Editing a nanobody against a SUKH-4 immunity protein

The target is the SUKH-4 immunity protein of a Streptomyces toxin-antitoxin system.

Target sequence: MIATLTKPEQLARHGRLISTFTLVAGPEPDRREAGGLAVSVPPRLLTEEFGRGRVVRFEDVDFPSALTHTPTRRFLSETGLPEEHALFHLHMDEVLPTLTEAHSAEPSYALPPDADRLIILGHLEDANTLLLNGETGTLLTWTPTDPTPHPLPADVSTLAFTLWLLHRDTLCA

Starting nanobody, numbered sequentially along the chain: DVQLQASGGGSVQAGGSLRLSCVASQNVSRFGYIGWYRQVPGSQRERVALISGSYTHAAGSVEGRFTISRDNAKNSIYLQMNNLKPEDSAVYYCRAFFGTSYWGQGTQVTVSS

The predicted pose of the binder on its target:
Amino acid sequence: MIATLTKPEQLARHGRLISTFTLVAGPEPDRREAGGLAVSVPPRLLTEEFGRGRVVRFEDVDFPSALTHTPTRRFLSETGLPEEHALFHLHMDEVLPTLTEAHSAEPSYALPPDADRLIILGHLEDANTLLLNGETGTLLTWTPTDPTPHPLPADVSTLAFTLWLLHRDTLCA
Amino acid sequence: DVQLQASGGGSVQAGGSLRLSCVASQNVSRFGYIGWYRQVPGSQRERVALISGSYTHAAGSVEGRFTISRDNAKNSIYLQMNNLKPEDSAVYYCRAFFGTSYWGQGTQVTVSS
């Protein structure tokens, strides 16, 4: 978790996103009630908050072969993710590319060892990339200058719910 | 609610060319991703070519032979297919993707040896 690297009040708003993941999911979430993911997120929750045209849902044809985690595939197709938020924007240049696929023609930096199983979900304000492990469904942060992605206690449901929570908090503040 | 109508399929001998067209009921410049996909019976639908903004991408199996383009004035998306091979035979679908997917009806392409 990034919260341990600097004083909490000095963290950027995107640092608030990652530091909030643990509070949303807790250390041992009950995945049985959330369909194999950390948090139960009804699709209506997102569409009512962000607008129907601002929640992106994926189809089987969009999933790379590396995305084998069934609960994640189901979440992305049935619930989706917000396209934009102050702290996160969905990767829109390609549809769910692996890190290897996105980097194939421009090897200006070294890829991590599991790049062929790490999927680009989106981007944070501090130039961090939010990756998805296609096998386990866990999220990671990564930058091109970092040889090893940093695992997060989060999956796509954690991300979606945290974005919803923080969006409402911003509007109420 | 967006409707897409695909056309331009047909039969052609190997080495030939076809141009597929897809006409949208709304302005296609509003969509984030626009693409052509194909499906052979018994197989999953696969992406052939994609356009997003000024960026285009073609699948490795058709790279250098197929070109996707867009004409916003005609609300149209095109797939120029050159040097066709028998393995390109499939039903081709156009798709517009923005928050949700809109699919055209398929158009059959048949390439004979």

All structures and binding effects here are computed rather than measured, so they may be mistaken.

If we introduce F to Y at position 97 and S to V at position 101, both in CDR3, should we expect the binder to improve? No, expect a steep decline. In the starting design, our incumbent, F97 rests against the target's V56 and R57, and S101 hydrogen-bonds to its E59. Tyrosine adds a hydroxyl to a packed ring, while valine removes the hydroxyl that bond needs. The mutant has no reliable docked position, and either edit could be responsible.

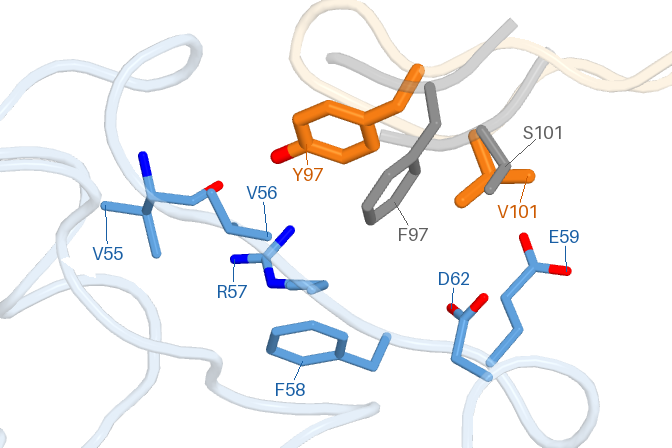
F to Y at 97 and S to V at 101, laid onto the earlier pose near V56, R57 and E59, with old side chains gray, new ones orange and target residues blue. In every panel, a dashed line is a polar contact in that particular model; the discussion ignores those that don't recur across predictions.

Should we prioritize Y to V at position 33, in CDR1, with S to R at position 101? No, predicted binding falls sharply. The binder's Y33 hydrogen-bonds to the backbone of the target's H91 and lies against M92, E94 and V95. Valine's short, nonpolar side chain cannot make that bond. Arginine might seem to suit the target's acidic E59, but the pair yields no convincing complex.

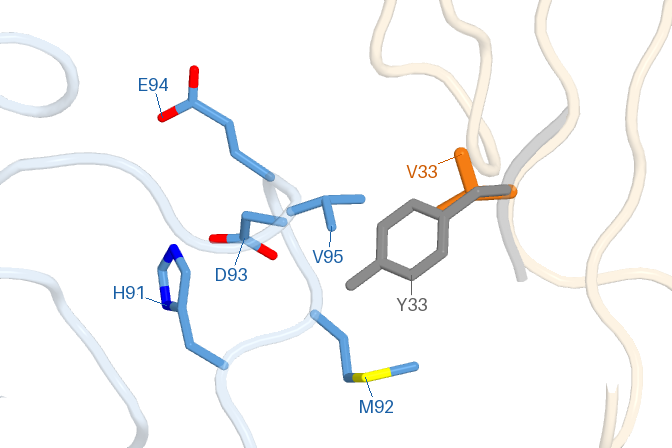
Y to V at 33, overlaid on the earlier pose beside target residues H91 to V95.

Do Y to R at position 33 and F to L at position 97 reduce the modelled affinity? No, it seems to increase greatly, and this mutant becomes the incumbent. R33 gives up tyrosine's bond to the target's H91, instead lying along M92 and hydrogen-bonding to its backbone. L97 only grazes the target's V56 and R57, where phenylalanine packed. Flexible side chains may fit more easily here, but the lighter contacts do not explain so large a gain, and neither edit can claim it alone.

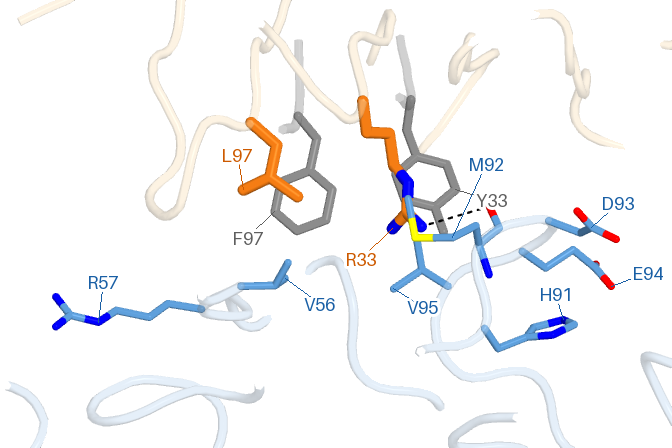
Y to R at 33 and F to L at 97, with the target's V56, R57, H91 and M92.

Is binding diminished in the mutant with T to G at position 100, in CDR3? Yes, it is predicted to be much diminished. T100 merely brushes the target's R57, and glycine brushes V55 instead. Next door, however, the binder's G99 loses its backbone hydrogen bond with R57, and a new salt bridge from the binder's R95 to the target's E59 does not compensate. Threonine probably steadies a loop that glycine leaves too loose.

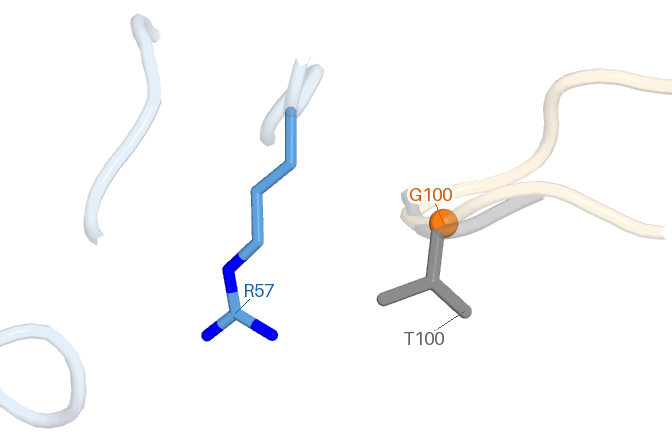
T to G at 100, beside the target's R57.

True or false: R to F at position 33, with G to S at position 53 in CDR2, would outperform the incumbent. False, the two are predicted to roughly tie, so the incumbent stays. F33 loses the hydrogen bond to the target's M92 backbone but packs against both M92 and V95, perhaps an even trade. The binder's position 53 makes no lasting contact as either glycine or serine.

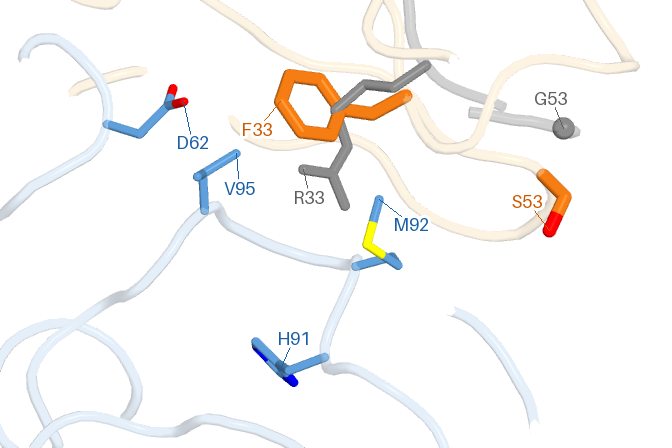
R to F at 33 and G to S at 53, with the target's H91, M92 and V95.

Would H to F at position 57, in CDR2, with G to F at position 99, in CDR3, be a gain or a loss? A large predicted loss, with no dependable binding arrangement. The binder's H57 sits against the target's E94, whose charge is a poor match for phenylalanine. G99 pairs backbone to backbone with the target's R57, a close approach that a bulky ring could obstruct.

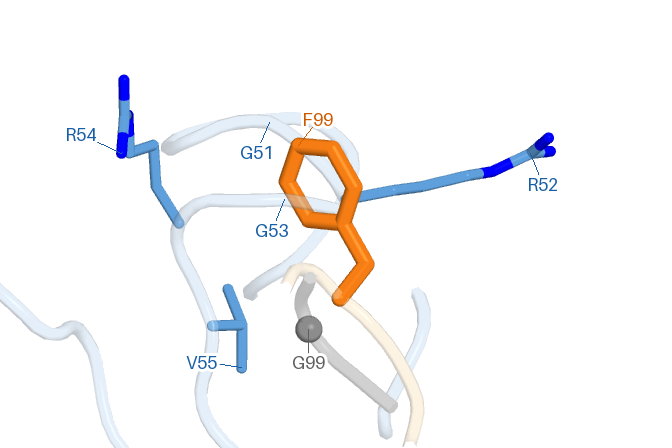
G to F at 99, placed on the earlier pose near target residues G51 to V55.

If we change R to K at position 95, at the base of CDR3, should we expect improvement? No, expect a severe decline. R95 forms a salt bridge with the target's D62, and with lysine the nanobody cannot be placed with confidence. Charge alone is apparently insufficient: arginine reaches farther, and its flat tip can donate hydrogen bonds to both oxygens of a carboxylate.

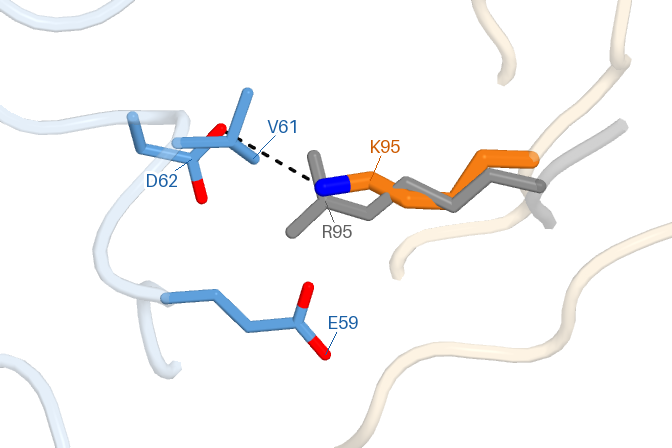
R to K at 95, with the target's E59, V61 and D62.

Does G to N at position 32, in CDR1, with G to K at position 99 deserve priority? No, computed binding drops steeply and no clear complex emerges. The binder's G32 lightly touches the target's E83, while G99 holds the backbone bond to its R57. Both glycines acquire side chains, so crowding or backbone strain at either site is plausible.

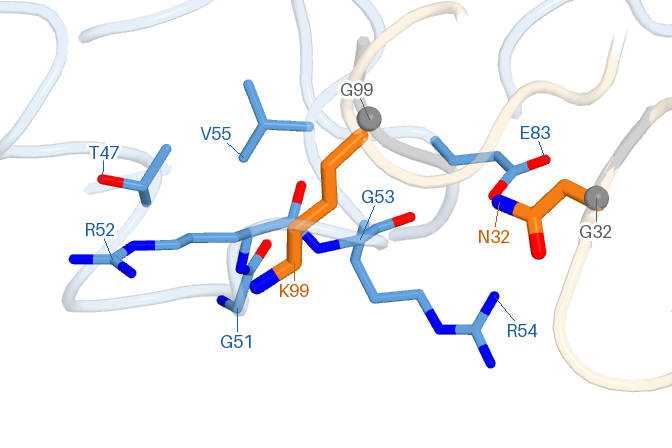
G to N at 32 and G to K at 99, overlaid on the earlier pose near the target's G53, R54 and E83.

Do S to T at position 52, in CDR2, and F to Y at position 98, in CDR3, lower the predicted affinity? No, it appears to rise, and both edits are carried forward. Where S52 only skims the target's M92, T52 packs against it and hydrogen-bonds to its backbone. Threonine's extra methyl may supply packing while orienting the hydroxyl. Y98 rests on the target's G53 just as phenylalanine does. The visible change is at 52, though neither edit is tested alone.

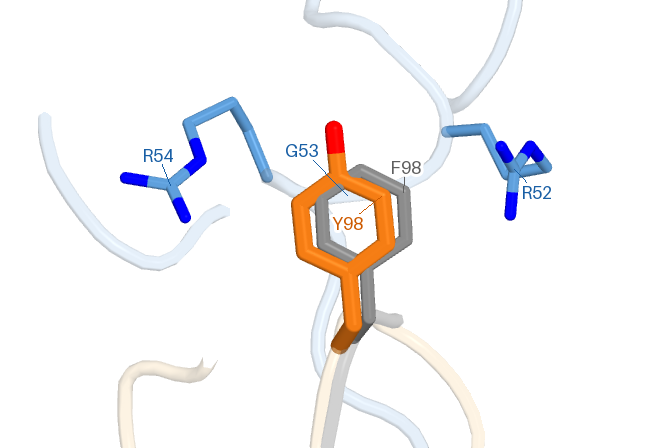
F to Y at 98, with the target's R52, G53 and R54.

Is binding diminished by G to S at position 32? No, it is predicted to be enhanced, and this mutant takes over as incumbent. Glycine at this stage makes only a glancing contact with the target's M92, whereas serine hydrogen-bonds to its R54 and E83. A small hydroxyl that both accepts and donates hydrogen bonds seems well suited to a spot between a basic and an acidic residue.

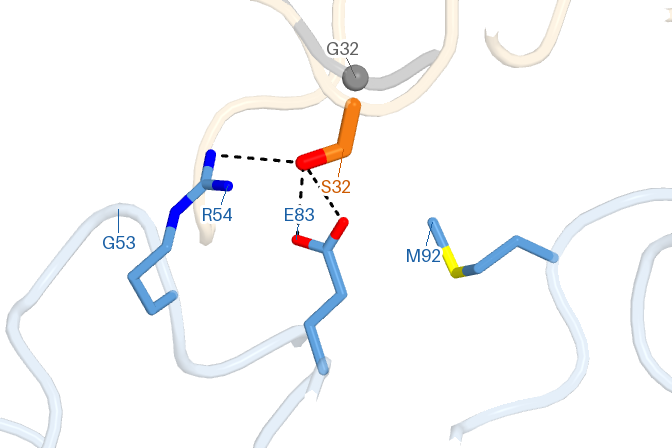
G to S at 32, with the target's R54, E83 and M92.

True or false: Y to H at position 55, in CDR2, would beat the incumbent. False, their modelled binding is about level, and tyrosine stays. Either ring lies against the target's D93, which suggests that this contact needs nothing unique to tyrosine.

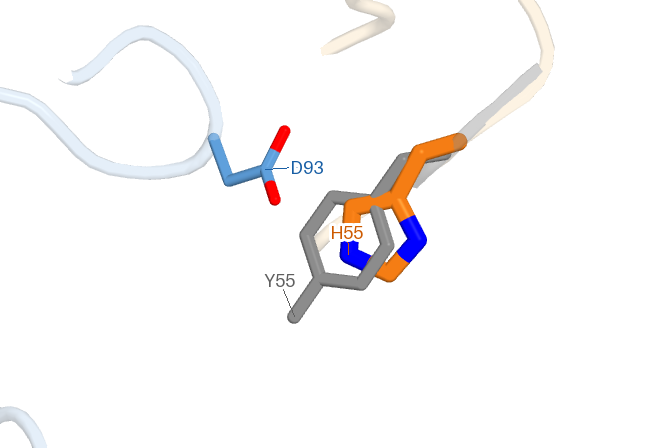
Y to H at 55, beside the target's D93.

Would R to H at position 95 with Y to D at position 98 be a gain or a loss? A heavy loss is predicted, leaving no trustworthy fit. Histidine is short and mostly neutral, an unlikely substitute in the salt bridge to the target's D62. Aspartate also replaces the ring covering the target's G53 with a small charged group, so both edits may cost something.

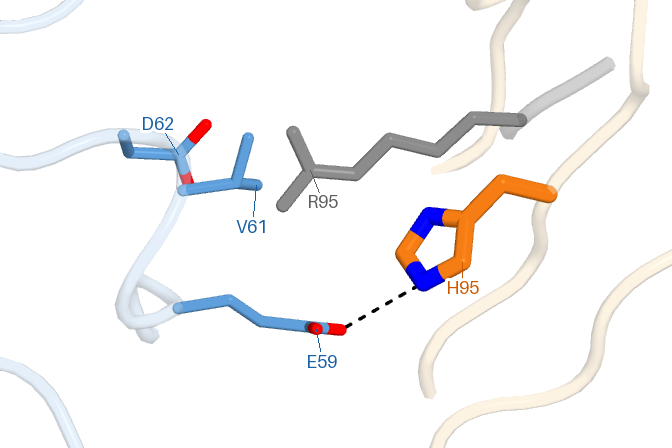
R to H at 95, with the target's E59, V61 and D62.

If we introduce S to V at position 32, should the binder improve? No, expect a decline. Valine packs against the target's E83 and M92 but forfeits serine's hydrogen bonds to R54 and E83. Since serine beats both glycine and valine, its hydroxyl probably matters more than filling the space.

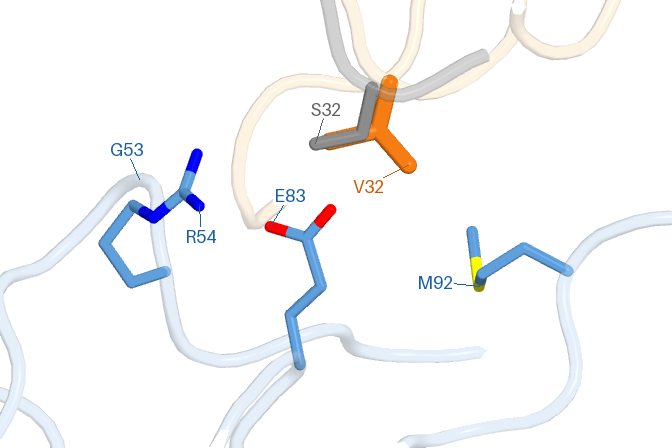
S to V at 32, with the target's R54, E83 and M92.

Should Y to I at position 55 with S to Q at position 101 be high on our list to make? No, expected binding falls a long way, and the mutant has no settled placement. Isoleucine puts a branched hydrocarbon where a flat ring meets the target's D93. The binder's S101 now scarcely reaches the target's E59, so a lost contact there explains little, though the longer glutamine may lack room.

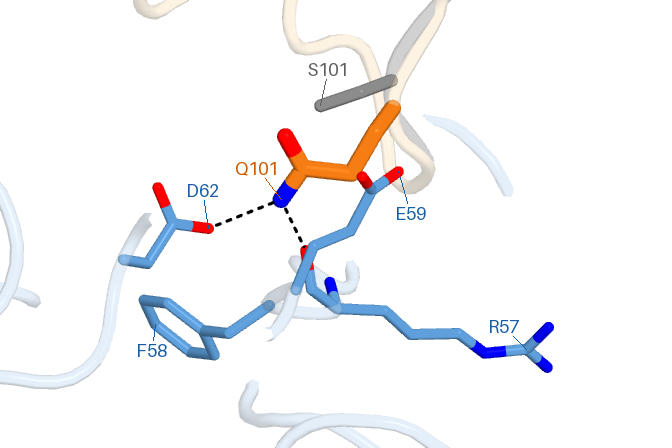
S to Q at 101, near the target's R57, F58, E59 and D62.

Do R to Y at position 95 and Y to F at position 98 reduce the computed affinity? Yes, it seems to decrease greatly, and the docking becomes uncertain. Phenylalanine at 98 packs against the target's G53 in earlier incumbents, as tyrosine does now. Suspicion therefore falls mainly on position 95, where an uncharged ring cannot form the salt bridge to the target's D62.

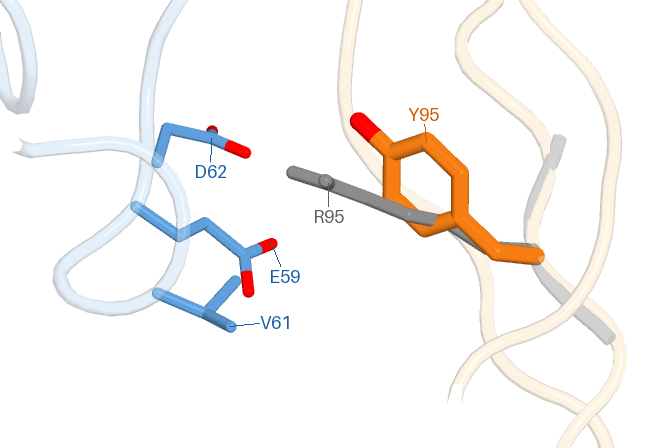
R to Y at 95, laid onto the earlier pose near the target's E59, V61 and D62.

Is binding diminished with R to P at position 33 and T to G at position 100? Yes, severely, according to the prediction. Proline keeps the packing against the target's M92 and V95 but drops the hydrogen bond to M92. G100 only brushes the target's V55 and R57, whereas T100 now packs against R57, and the binder's G99 loses a backbone bond to the target's G53. New contacts from the binder's H57, L97 and S101 to the target's E94, V95 and E59, respectively, do not rescue it. Again, glycine at 100 accompanies a broken backbone bond next door.

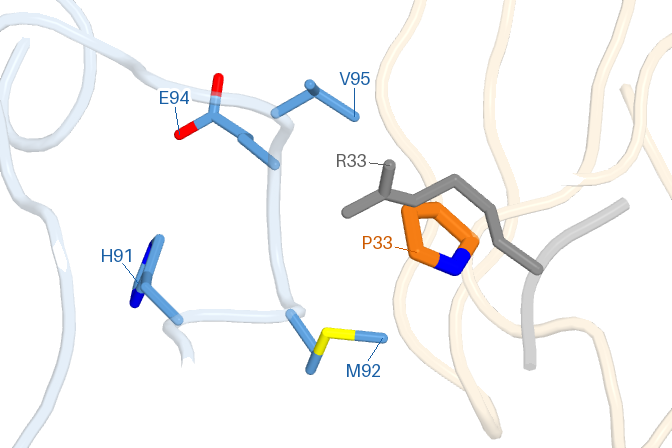
R to P at 33, with the target's H91, M92, E94 and V95.

True or false: L to F at position 97 with S to T at position 101 would outperform the incumbent. False, it is predicted to fall far behind, without a credible bound structure. L97 nestles against the target's V56, and S101 just reaches its E59. Both replacements add bulk and might crowd the loop, but the starting design docks with F97, so that ring is not simply forbidden.

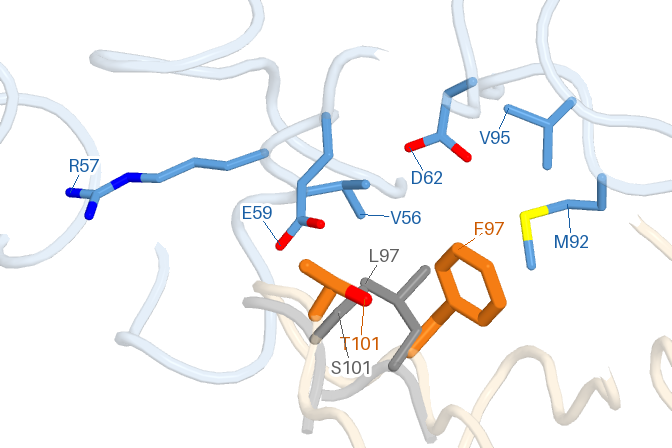
L to F at 97 and S to T at 101, with the target's V56, R57 and E59.

Would L to Y at position 50, in CDR2, with G to L at position 99 be a gain or a loss? A large computed loss, with no well-defined complex. L50 makes faint contact with the target's D93 and V95, and tyrosine needs more room. G99 bonds to the backbones of the target's G53 and R57, and a leucine side chain could force the chains apart.

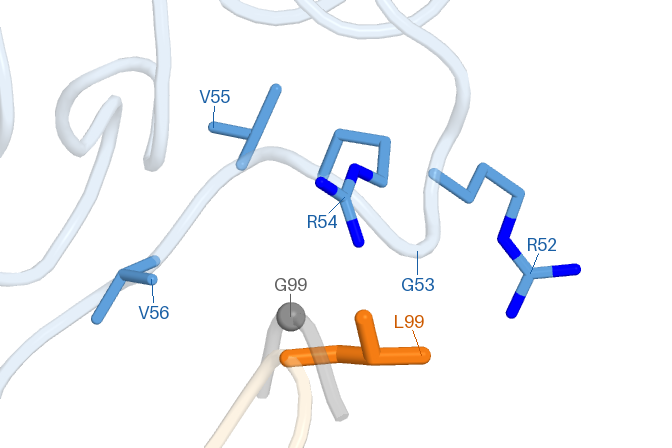
G to L at 99, overlaid on the earlier pose near target residues R52 to V56.

The best design overall is predicted to bind far better than the start, with a confidently modelled interface. It carries G to S at position 32, Y to R at 33, S to T at 52, F to L at 97 and F to Y at 98.

Final sequence: DVQLQASGGGSVQAGGSLRLSCVASQNVSRFSRIGWYRQVPGSQRERVALITGSYTHAAGSVEGRFTISRDNAKNSIYLQMNNLKPEDSAVYYCRALYGTSYWGQGTQVTVSS

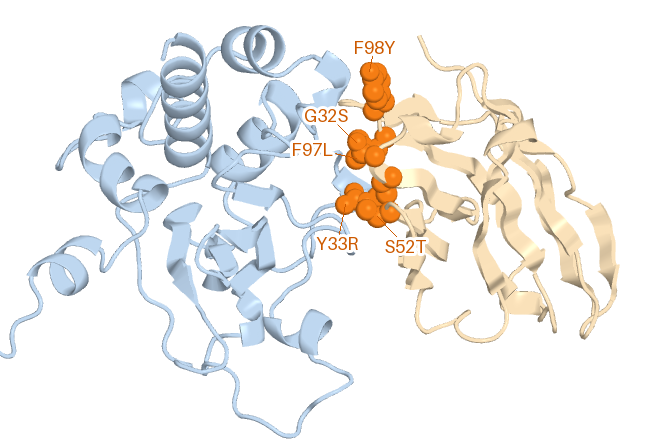
The whole final complex, with the target pale blue, the binder pale orange and side chains that differ from the start as orange spheres.

So what does this target want from a binder? The predictions favor a CDR3 with arginine at 95 to meet the target's D62, glycine at 99 to pair with the backbones of its G53 and R57, and threonine at 100, which appears to support that pairing. Leucine at 97 and an aromatic ring at 98 cover the target's V56 and G53. The framework's Y37 and W103, never edited, pack against the target's V61, and W103 also hydrogen-bonds to its E59.

In the other loops, the predictions favor a small hydroxyl at 32 to link the target's R54 and E83, and a ring at 55 against its D93. Arginine at 33 and threonine at 52 both pack against the target's M92 and bond to its backbone, although phenylalanine at 33 seems about as good.

They argue against replacing R95, even with lysine, and against glycine at 100 or valine at 32. Every mutant that enlarges G99 or S101 also fares far worse, so both look best kept small, though each such edit comes with a second that may share the blame.